# An antibody interface with a DUF1810 protein

The target was a DUF1810 domain-containing protein, and the site combined parts of its helices with neighbouring loops.

Target sequence: MDDPFDLERFVQAQAGAYDRALAELRAGEKRSHWMWFVFPQVAGLGSSTMAQRYAISGLSEARAYLAHPVLGPRLRACVDAILDIEGRSAHEVFGAPDDLKLRSSLTLFAQASDEPRFTAALARYFGGEEDPRTLARLRDA

Starting antibody Fv: VH: QITLKESGPTLVKPTQTLTLTCTVSGFSLTSYNVHWIRQPPGKALEWLGVIWINGKTKYNAAFMSRLTITKDNSKNQVVLTMNNMDPVDTATYYCARPGKYIGALAYWGQGTLVTVSS VL: DIQMTQSPSSLSASVGDRVTITCKASQDIQGFLAWYQQKPGKAPKLLIYDASNRITGVPDRFSGSGYGTDFTFTISSLQPEDIATYFCQQNLSDALTFGQGTKLEIK

Modelled complex:
């Protein structure tokens, strides 16, 4: 199978962690280490080795991610899970700085797709404000 | 071709400050973090620290009181400074870089042996 | 800090033998474990990342497995050129930690 963006890196990272990540989101509290590869950001925002490894290069990769038969459904399930949480802020669910990573990731995928779930999550958790650093990186890419 | 090369003194007296320079080629310090690792003769590898693309650092707790890592992106240089050297600090010092999507240290310098003796 | 405990510390084997080295993490590191080969006087060489993925050009006789805290590195049929010290290393955290190494010798 042709994989020009090496999306397999996400599939491998999620193989042992995805079920736990989804369960934590449905319970309304992130407790383990999966933010980098479950809600990935555009390249240039994170400096750690893990952030760089799981960075999305631009809109072409983000669209490929959403079209991926494993990764696309998983991302949508995770976004739907956070939309179902009642009475909690992004900070209460994710903690710092993962709450800001959520905004960046939702901005990326809202730019890659017309699907209402991404803008709905931005509205629910961030007042509808997209991440300007993500938008700037996507224009430069 | 990606390369890293350590340079600096090979002999240091106890209590002196060691300064080593890692000169990089084939990649930008604005795109990759760089690590320093050392290895006492016949012993295990010891991670010393990392400088991130944004210039922030993280150090091994055992060395953090006497260790500083800095860089100059335009000169392609990462600098290790280690104060108050002792004979137990005799080691080969390496700089290394992660692979793009690998996370592990895929590229290493050849290393430089630093001897600390009176 | 995440402690990496490697065993054995040294090992002798004959050409053609199967060699197994183990590495245990003090806490869950998922699959974020690497294996390095270091020949005398040389820098370490990365062989395996993410516990089981061989670097391009690394022979098939080298393999790794494990998830969580317990990891295994195997040489399926030892060759003379495999004389080296082998290290595991976790990279879940940017505060990297190495195992103490396993010195492999040929009988």
């Amino acid at each position: 199978m042709d994989d020009p963006f090496d999306l397999e890196r996400f599939v491998q990272a999620q193989a042992g962690a995805y079920d736990r990540a989804l369960a934590e989101l449905r319970a309304g509290e992130k407790r383990s280490h999966w933010m980098w590869f479950v809600f990935p950001q555009v390249a240039g925002l994170g400096s750690s080795t893990m952030a760089q490894r799981y960075a999305i290069s631009g809109l072409s990769e983000a669209r490929a991610y959403l079209a991926h038969p494993v990764l696309g459904p998983r991302l949508r399930a995770c976004v739907d899970a956070i939309l179902d949480i009642e009475g909690r802020s992004a900070h209460e669910v994710f903690g710092a700085p993962d709450d800001l990573k959520l905004r960046s990731s939702l901005t990326l995928f809202a730019q890659a797709s017309d699907e209402p779930r991404f803008t709905a999550a931005l509205a629910r958790y961030f007042g509808g404000e997209e991440d300007p650093r993500t938008l700037a990186r996507l224009r430069d890419a | 071709q990606i390369t890293l090369k350590e340079s600096g003194p090979t002999l240091v007296k106890p209590t002196q400050t060691l300064t080593l320079t890692c000169t990089v080629s084939g990649f930008s310090l604005t795109s990759y973090n760089v690590h320093w690792i050392r290895q006492p003769p016949g012993k295990a590898l010891e991670w010393l620290g990392v400088i991130w693309i944004n210039g922030k650092t993280k150090y091994n707790a055992a060395f953090m009181s006497r260790l500083t890592i800095t860089k100059d992106n335009s000169k392609n240089q990462v600098v290790l400074t280690m104060n108050n050297m002792d004979p137990v600090d005799t080691a080969t010092y390496y700089c290394a870089r992660p692979g793009k999507y690998i996370g592990a240290l895929a590229y290493w310098g050849q290393g430089t042996l630093v001897t600390v003796s009176s | 800090d995440i402690q990496m405990t490697q065993s054995p510390s040294s090992l002798s084997a004959s050409v053609g033998d199967r060699v197994t080295i183990t590495c245990k993490a003090s806490q869950d590191i998922q699959g974020f474990l690497a294996w390095y080969q270091q020949k005398p006087g040389k820098a370490p060489k990365l062989l395996i990342y993410d516990a089981s993925n061989r670097i391009t050009g690394v022979p098939d006789r080298f393999s790794g497995s494990g998830y969580g805290t317990d990891f295994t590195f195997t040489i399926s049929s030892l060759q003379p050129e495999d004389i080296a010290t082998y290290f595991c290393q976790q990279n879940l955290s940017d505060a990297l930690t190495f195992g103490q190494g396993t010195k492999l010798e040929i009988k």

Numbering runs sequentially along each chain, not by an antibody scheme. The site included the target's loop residues H33, W36, F37, S47 and S48, and helical residues such as R20, T49, M50 and R53. All structures and changes in binding came from computational prediction, with nothing measured in the lab.

## Loop serines and a hydrophobic patch

The first design made the change heavy-chain W52Y in CDR-H2, where tryptophan had rested against target S47. It ranked far higher than the start and became the running best. Tyrosine lay against both target S47 and S48, and light-chain D94 also reached that second serine. The smaller ring may have let the target loop settle between the two chains.

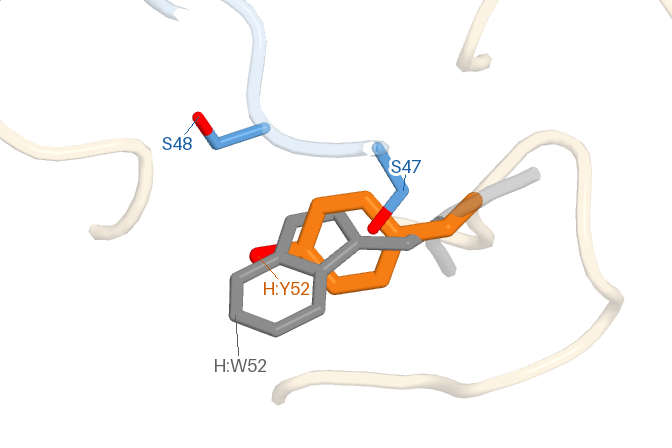
Heavy-chain W52Y beside target S47 and S48, with the old side chain gray, the new one orange and target residues blue. In every panel, a dashed line is a polar contact in that particular model; a bond that most other predictions lack is treated as absent in the text.

Light-chain F32Q replaced a CDR-L1 ring nestled against target F37, M50 and Y54. This design ranked far lower and was dropped. The complex could not be placed reliably, so the new contacts were unknown, but a polar amide probably suited this hydrophobic patch poorly.

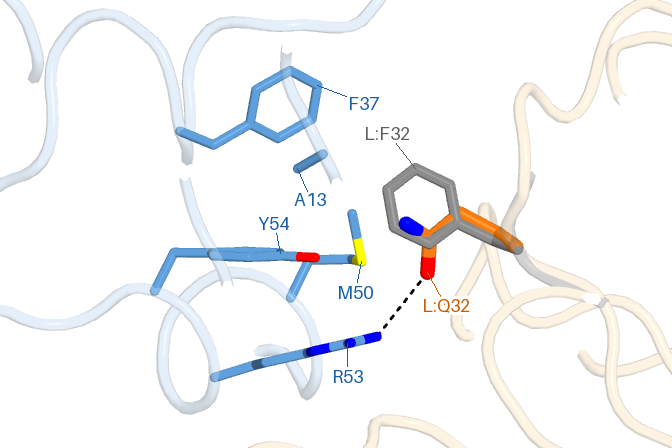
Light-chain F32Q with target A13, F37, M50, R53 and Y54.

Heavy-chain N54D+P98V changed a CDR-H2 asparagine that grazed target S47 and a CDR-H3 proline lying against target T49. The pair ranked higher, and both were carried forward. Those contacts persisted, while the heavy-chain S31 backbone gained a hydrogen bond to target Q52 and heavy-chain I53 met target S47. Replacing proline may have relaxed the loop, but neither change could be credited separately.

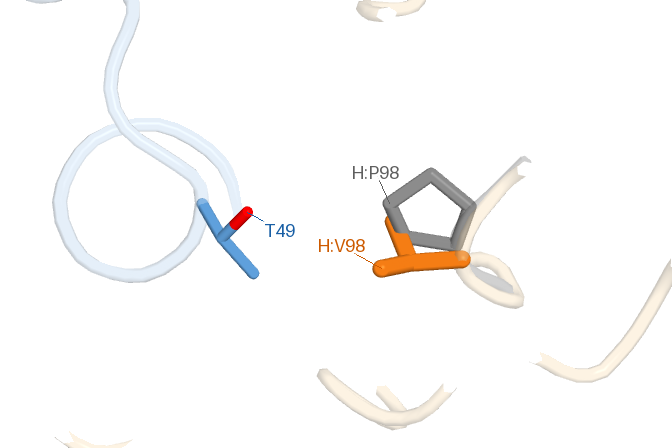
Heavy-chain P98V beside target T49.

## The heavy-chain loops near target S47 and T49

Heavy-chain V98H put histidine in place of the valine contacting target T49. It ranked lower, so valine stayed. Histidine kept that contact, but the bond from heavy-chain S31 to target Q52 disappeared, suggesting that the larger, more polar ring disturbed the nearby fit.

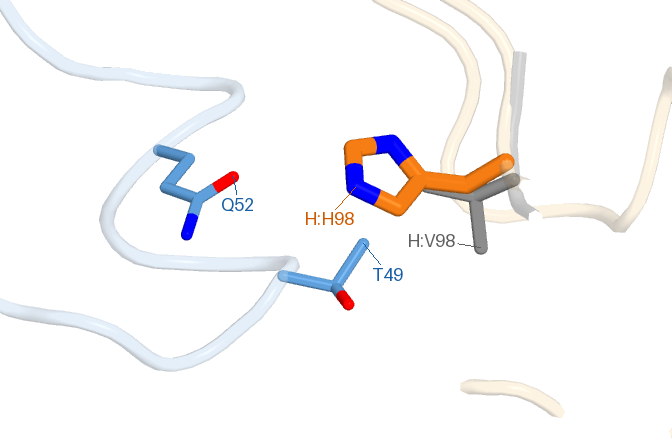
Heavy-chain V98H with target T49 and Q52.

In CDR-H1, heavy-chain N33Q lengthened a side chain that had hydrogen-bonded to the backbone of target S47. The result ranked lower than the running best. Glutamine bonded to target T49 instead, and light-chain D94 gained contact there, but heavy-chain I53 and V98 lost their hold on target S47 and T49, respectively. One extra methylene apparently put the same amide in a less useful place.

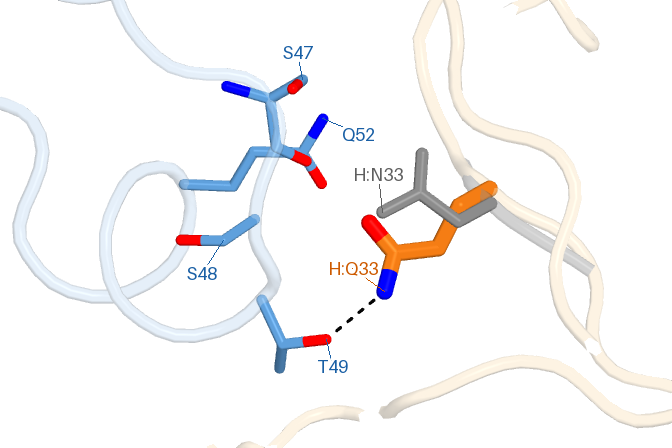
Heavy-chain N33Q with target S47, S48, T49 and Q52.

Heavy-chain I53R introduced a long, positive side chain where isoleucine had leaned on target S47. It ranked far lower and was set aside. The antibody shifted, with arginine lying against target E29 and bonding to the backbones of target K30 and V93. Heavy-chain Y101 lost contact with target D6, and light-chain N53 lost its bond to target Q12. The new bonds seemingly came at the expense of the wider interface.

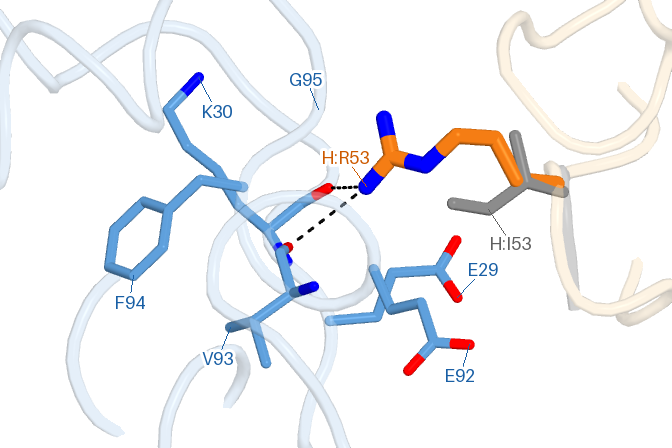
Heavy-chain I53R near target E29, K30 and V93, with the old binder laid onto the new pose.

## The light-chain face

Light-chain G31I added a side chain at a CDR-L1 position with no consistent target contact. Ranking higher, this design became the running best. Isoleucine only brushed target Q12 and A13, and heavy-chain I53 lost contact with target S47. These contacts hardly explained the gain, although replacing flexible glycine may have steadied the loop.

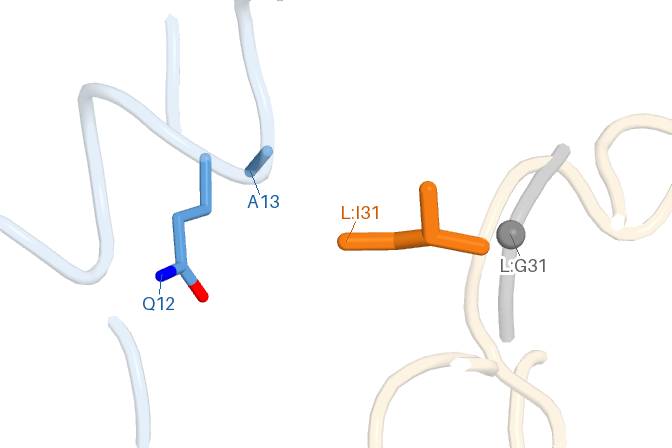
Light-chain G31I beside target Q12 and A13.

In CDR-L3, light-chain D94Q replaced an aspartate that sat against target S48 and hydrogen-bonded to both the backbone and side chain of target T49. The design ranked far lower, and aspartate was retained. Glutamine still met the serine but made neither bond, and heavy-chain S31 lost its bond to target Q52. A short carboxylate probably suited this spot because backbone NH groups at the start of a helix need acceptors.

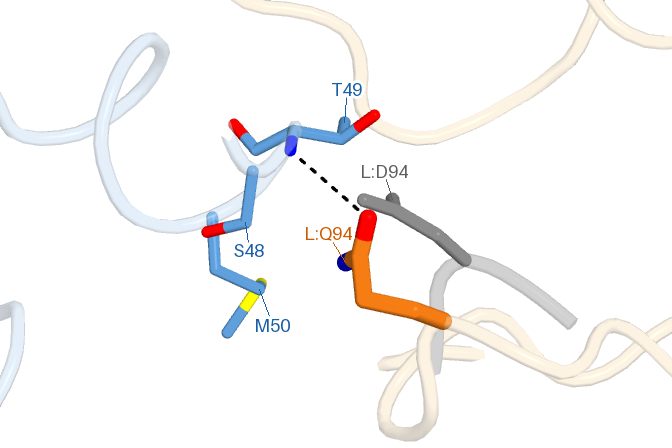
Light-chain D94Q with target S48, T49 and M50.

Light-chain Q30L removed a CDR-L1 amide that had hydrogen-bonded to the backbone of target H33. It ranked lower than the running best. Leucine rested on target F37 instead, a nonpolar contact that apparently did not repay the lost bond.

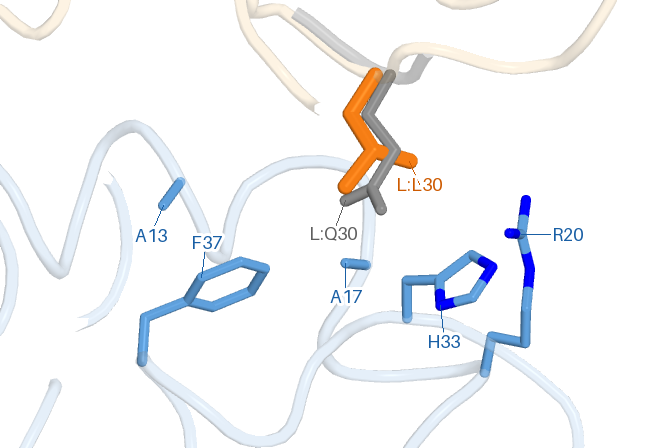
Light-chain Q30L with target A13, A17, R20, H33 and F37.

Light-chain L92F enlarged a CDR-L3 residue lying against target W36. The ranking was essentially unchanged, and leucine stayed. Phenylalanine met target H33 instead, while heavy-chain V98 lost contact with target T49. Trading one aromatic neighbour for another may have been a roughly even exchange.

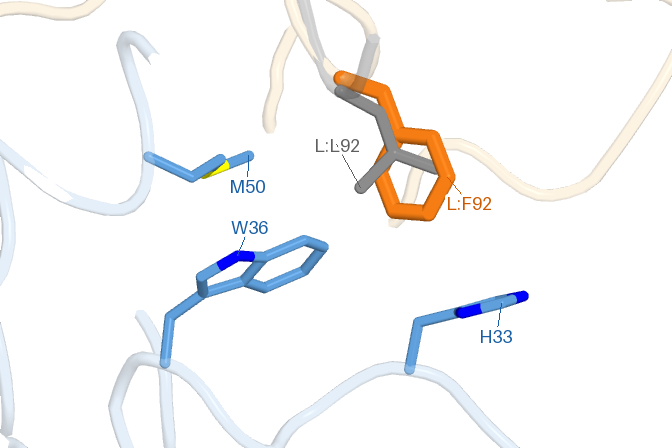
Light-chain L92F with target H33, W36 and M50.

## Polar contacts and the aromatic surface

The next design combined heavy-chain S31T + light-chain D28Y. The serine had bonded through its backbone to target Q52, and the aspartate had formed a salt bridge with target R20. Together they ranked lower, and neither was kept. Threonine preserved the backbone bond, whereas tyrosine found no stable partner. The missing salt bridge was the likelier cause, though the changes were not tested apart.

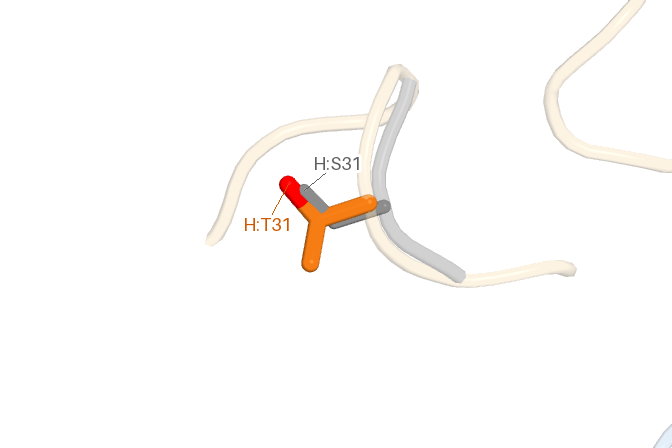
Heavy-chain S31T, with no target residue close enough to be drawn.

Light-chain F32M put a flexible hydrophobic side chain in place of the ring touching target F37, M50 and Y54. This ranked lower than the running best. Methionine held target M50 and Y54 but not F37, and heavy-chain V98 lost contact with target T49. Hydrophobicity seemed to do part of the job, with a broad ring needed to span the patch.

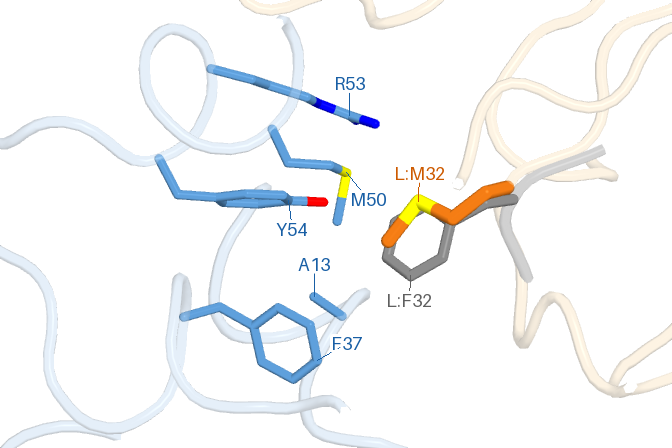
Light-chain F32M with target A13, F37, M50, R53 and Y54.

Light-chain Q30M+N91D changed the glutamine bonded to the target H33 backbone and a CDR-L3 asparagine that skimmed target M50. The pair ranked lower and was dropped. Methionine lay against target H33 without the bond, aspartate still skimmed target M50, and heavy-chain S31 and N33 both lost bonds to target Q52. As with light-chain Q30L, removing the glutamine may have mattered, but the added charge could also have contributed.

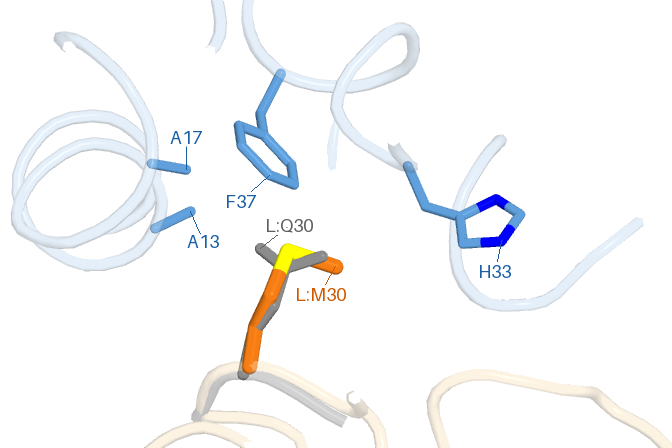
Light-chain Q30M with target A13, A17, H33 and F37.

Light-chain L92V shortened the leucine resting on target W36. It ranked about level with the running best, which stayed in place. Valine only grazed target M50; heavy-chain I53 regained contact with target S47, while heavy-chain N33 lost its bond to target Q52. Taken with the phenylalanine variant, this suggested that contact with target W36 was dispensable.

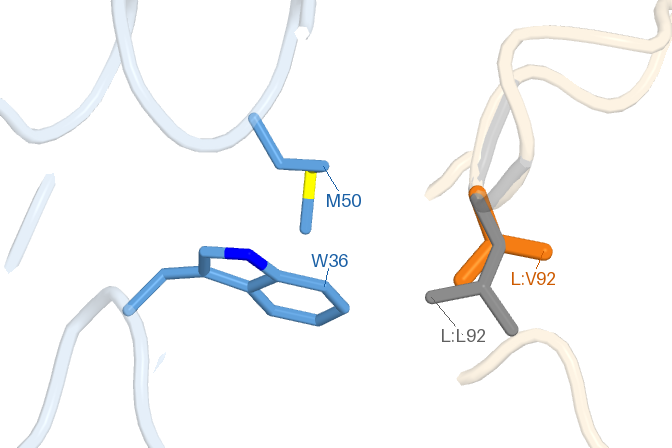
Light-chain L92V with target W36 and M50.

## CDR-L1 beside target A13

Light-chain Q30D placed a shorter, charged side chain where glutamine had bonded to the target H33 backbone. The design ranked far lower and was not kept. Aspartate made only glancing contact with target A13, A17 and F37. Light-chain Y67 gained a bond to target R20, but heavy-chain S31, V98 and Y101 lost contacts with target Q52, T49 and D6, respectively. Aspartate probably fell short of the backbone and left a charge in nonpolar surroundings.

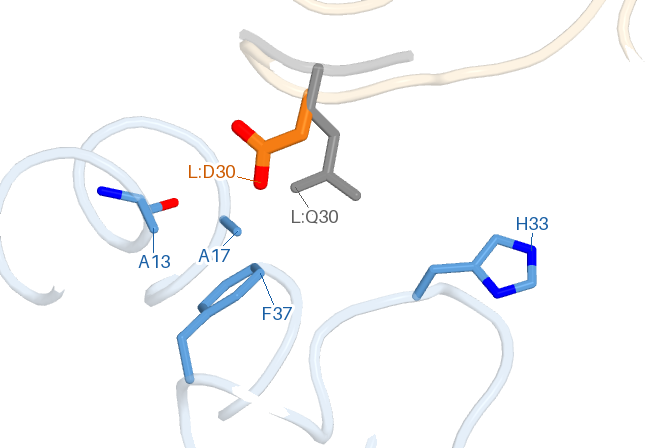
Light-chain Q30D with target A13, A17, H33 and F37.

Light-chain I31L moved the branch point of the side chain that brushed target Q12 and A13. It ranked about the same, so isoleucine remained. Leucine sat more fully against both residues, and heavy-chain I53 again met target S47. Closer packing here seemed to add little.

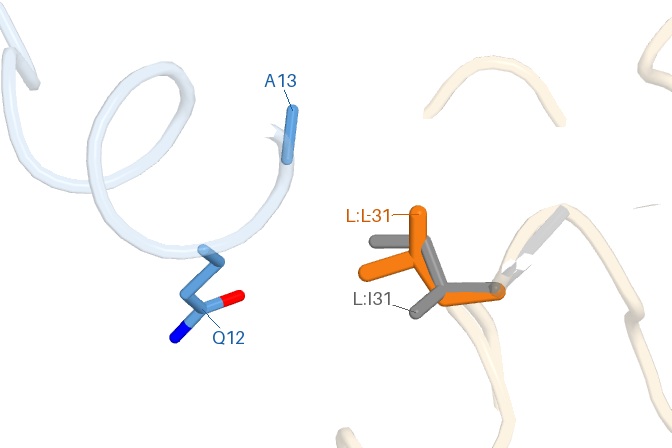
Light-chain I31L beside target Q12 and A13.

## What the target wants from a binder

The overall best design carried heavy-chain W52Y+N54D+P98V and light-chain G31I. It ranked far higher than the start, and its interface was predicted with confidence.

Its sequence: VH: QITLKESGPTLVKPTQTLTLTCTVSGFSLTSYNVHWIRQPPGKALEWLGVIYIDGKTKYNAAFMSRLTITKDNSKNQVVLTMNNMDPVDTATYYCARVGKYIGALAYWGQGTLVTVSS VL: DIQMTQSPSSLSASVGDRVTITCKASQDIQIFLAWYQQKPGKAPKLLIYDASNRITGVPDRFSGSGYGTDFTFTISSLQPEDIATYFCQQNLSDALTFGQGTKLEIK

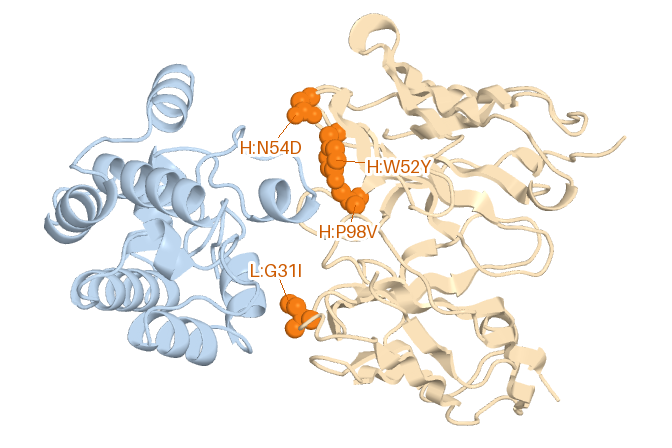
The whole final complex, with the target pale blue, the binder pale orange and side chains that differ from the start as orange spheres.

On the light chain, the predictions favored an aromatic ring at 32 across target F37, M50 and Y54, aspartate at 94 to bond with target T49, and glutamine at 30 to reach the target H33 backbone. Light-chain 31 did better with isoleucine or leucine than with glycine, while light-chain 92 tolerated all three hydrophobic residues tried. The salt bridge from light-chain D28 to target R20 probably helped. Light-chain D50, N53 and Y67 and heavy-chain Y101 and I102 also made contacts, but their importance went untested.

On the heavy chain, the predictions favored tyrosine at 52 against target S47 and S48, a short asparagine at 33, and valine at 98 together with aspartate at 54. They argued against arginine at heavy-chain 53, histidine at heavy-chain 98, glutamine at light-chain 32 or 94, and aspartate at light-chain 30. More generally, giving up a hydrogen bond to the target's backbone went with weaker predicted binding, even when new contacts appeared.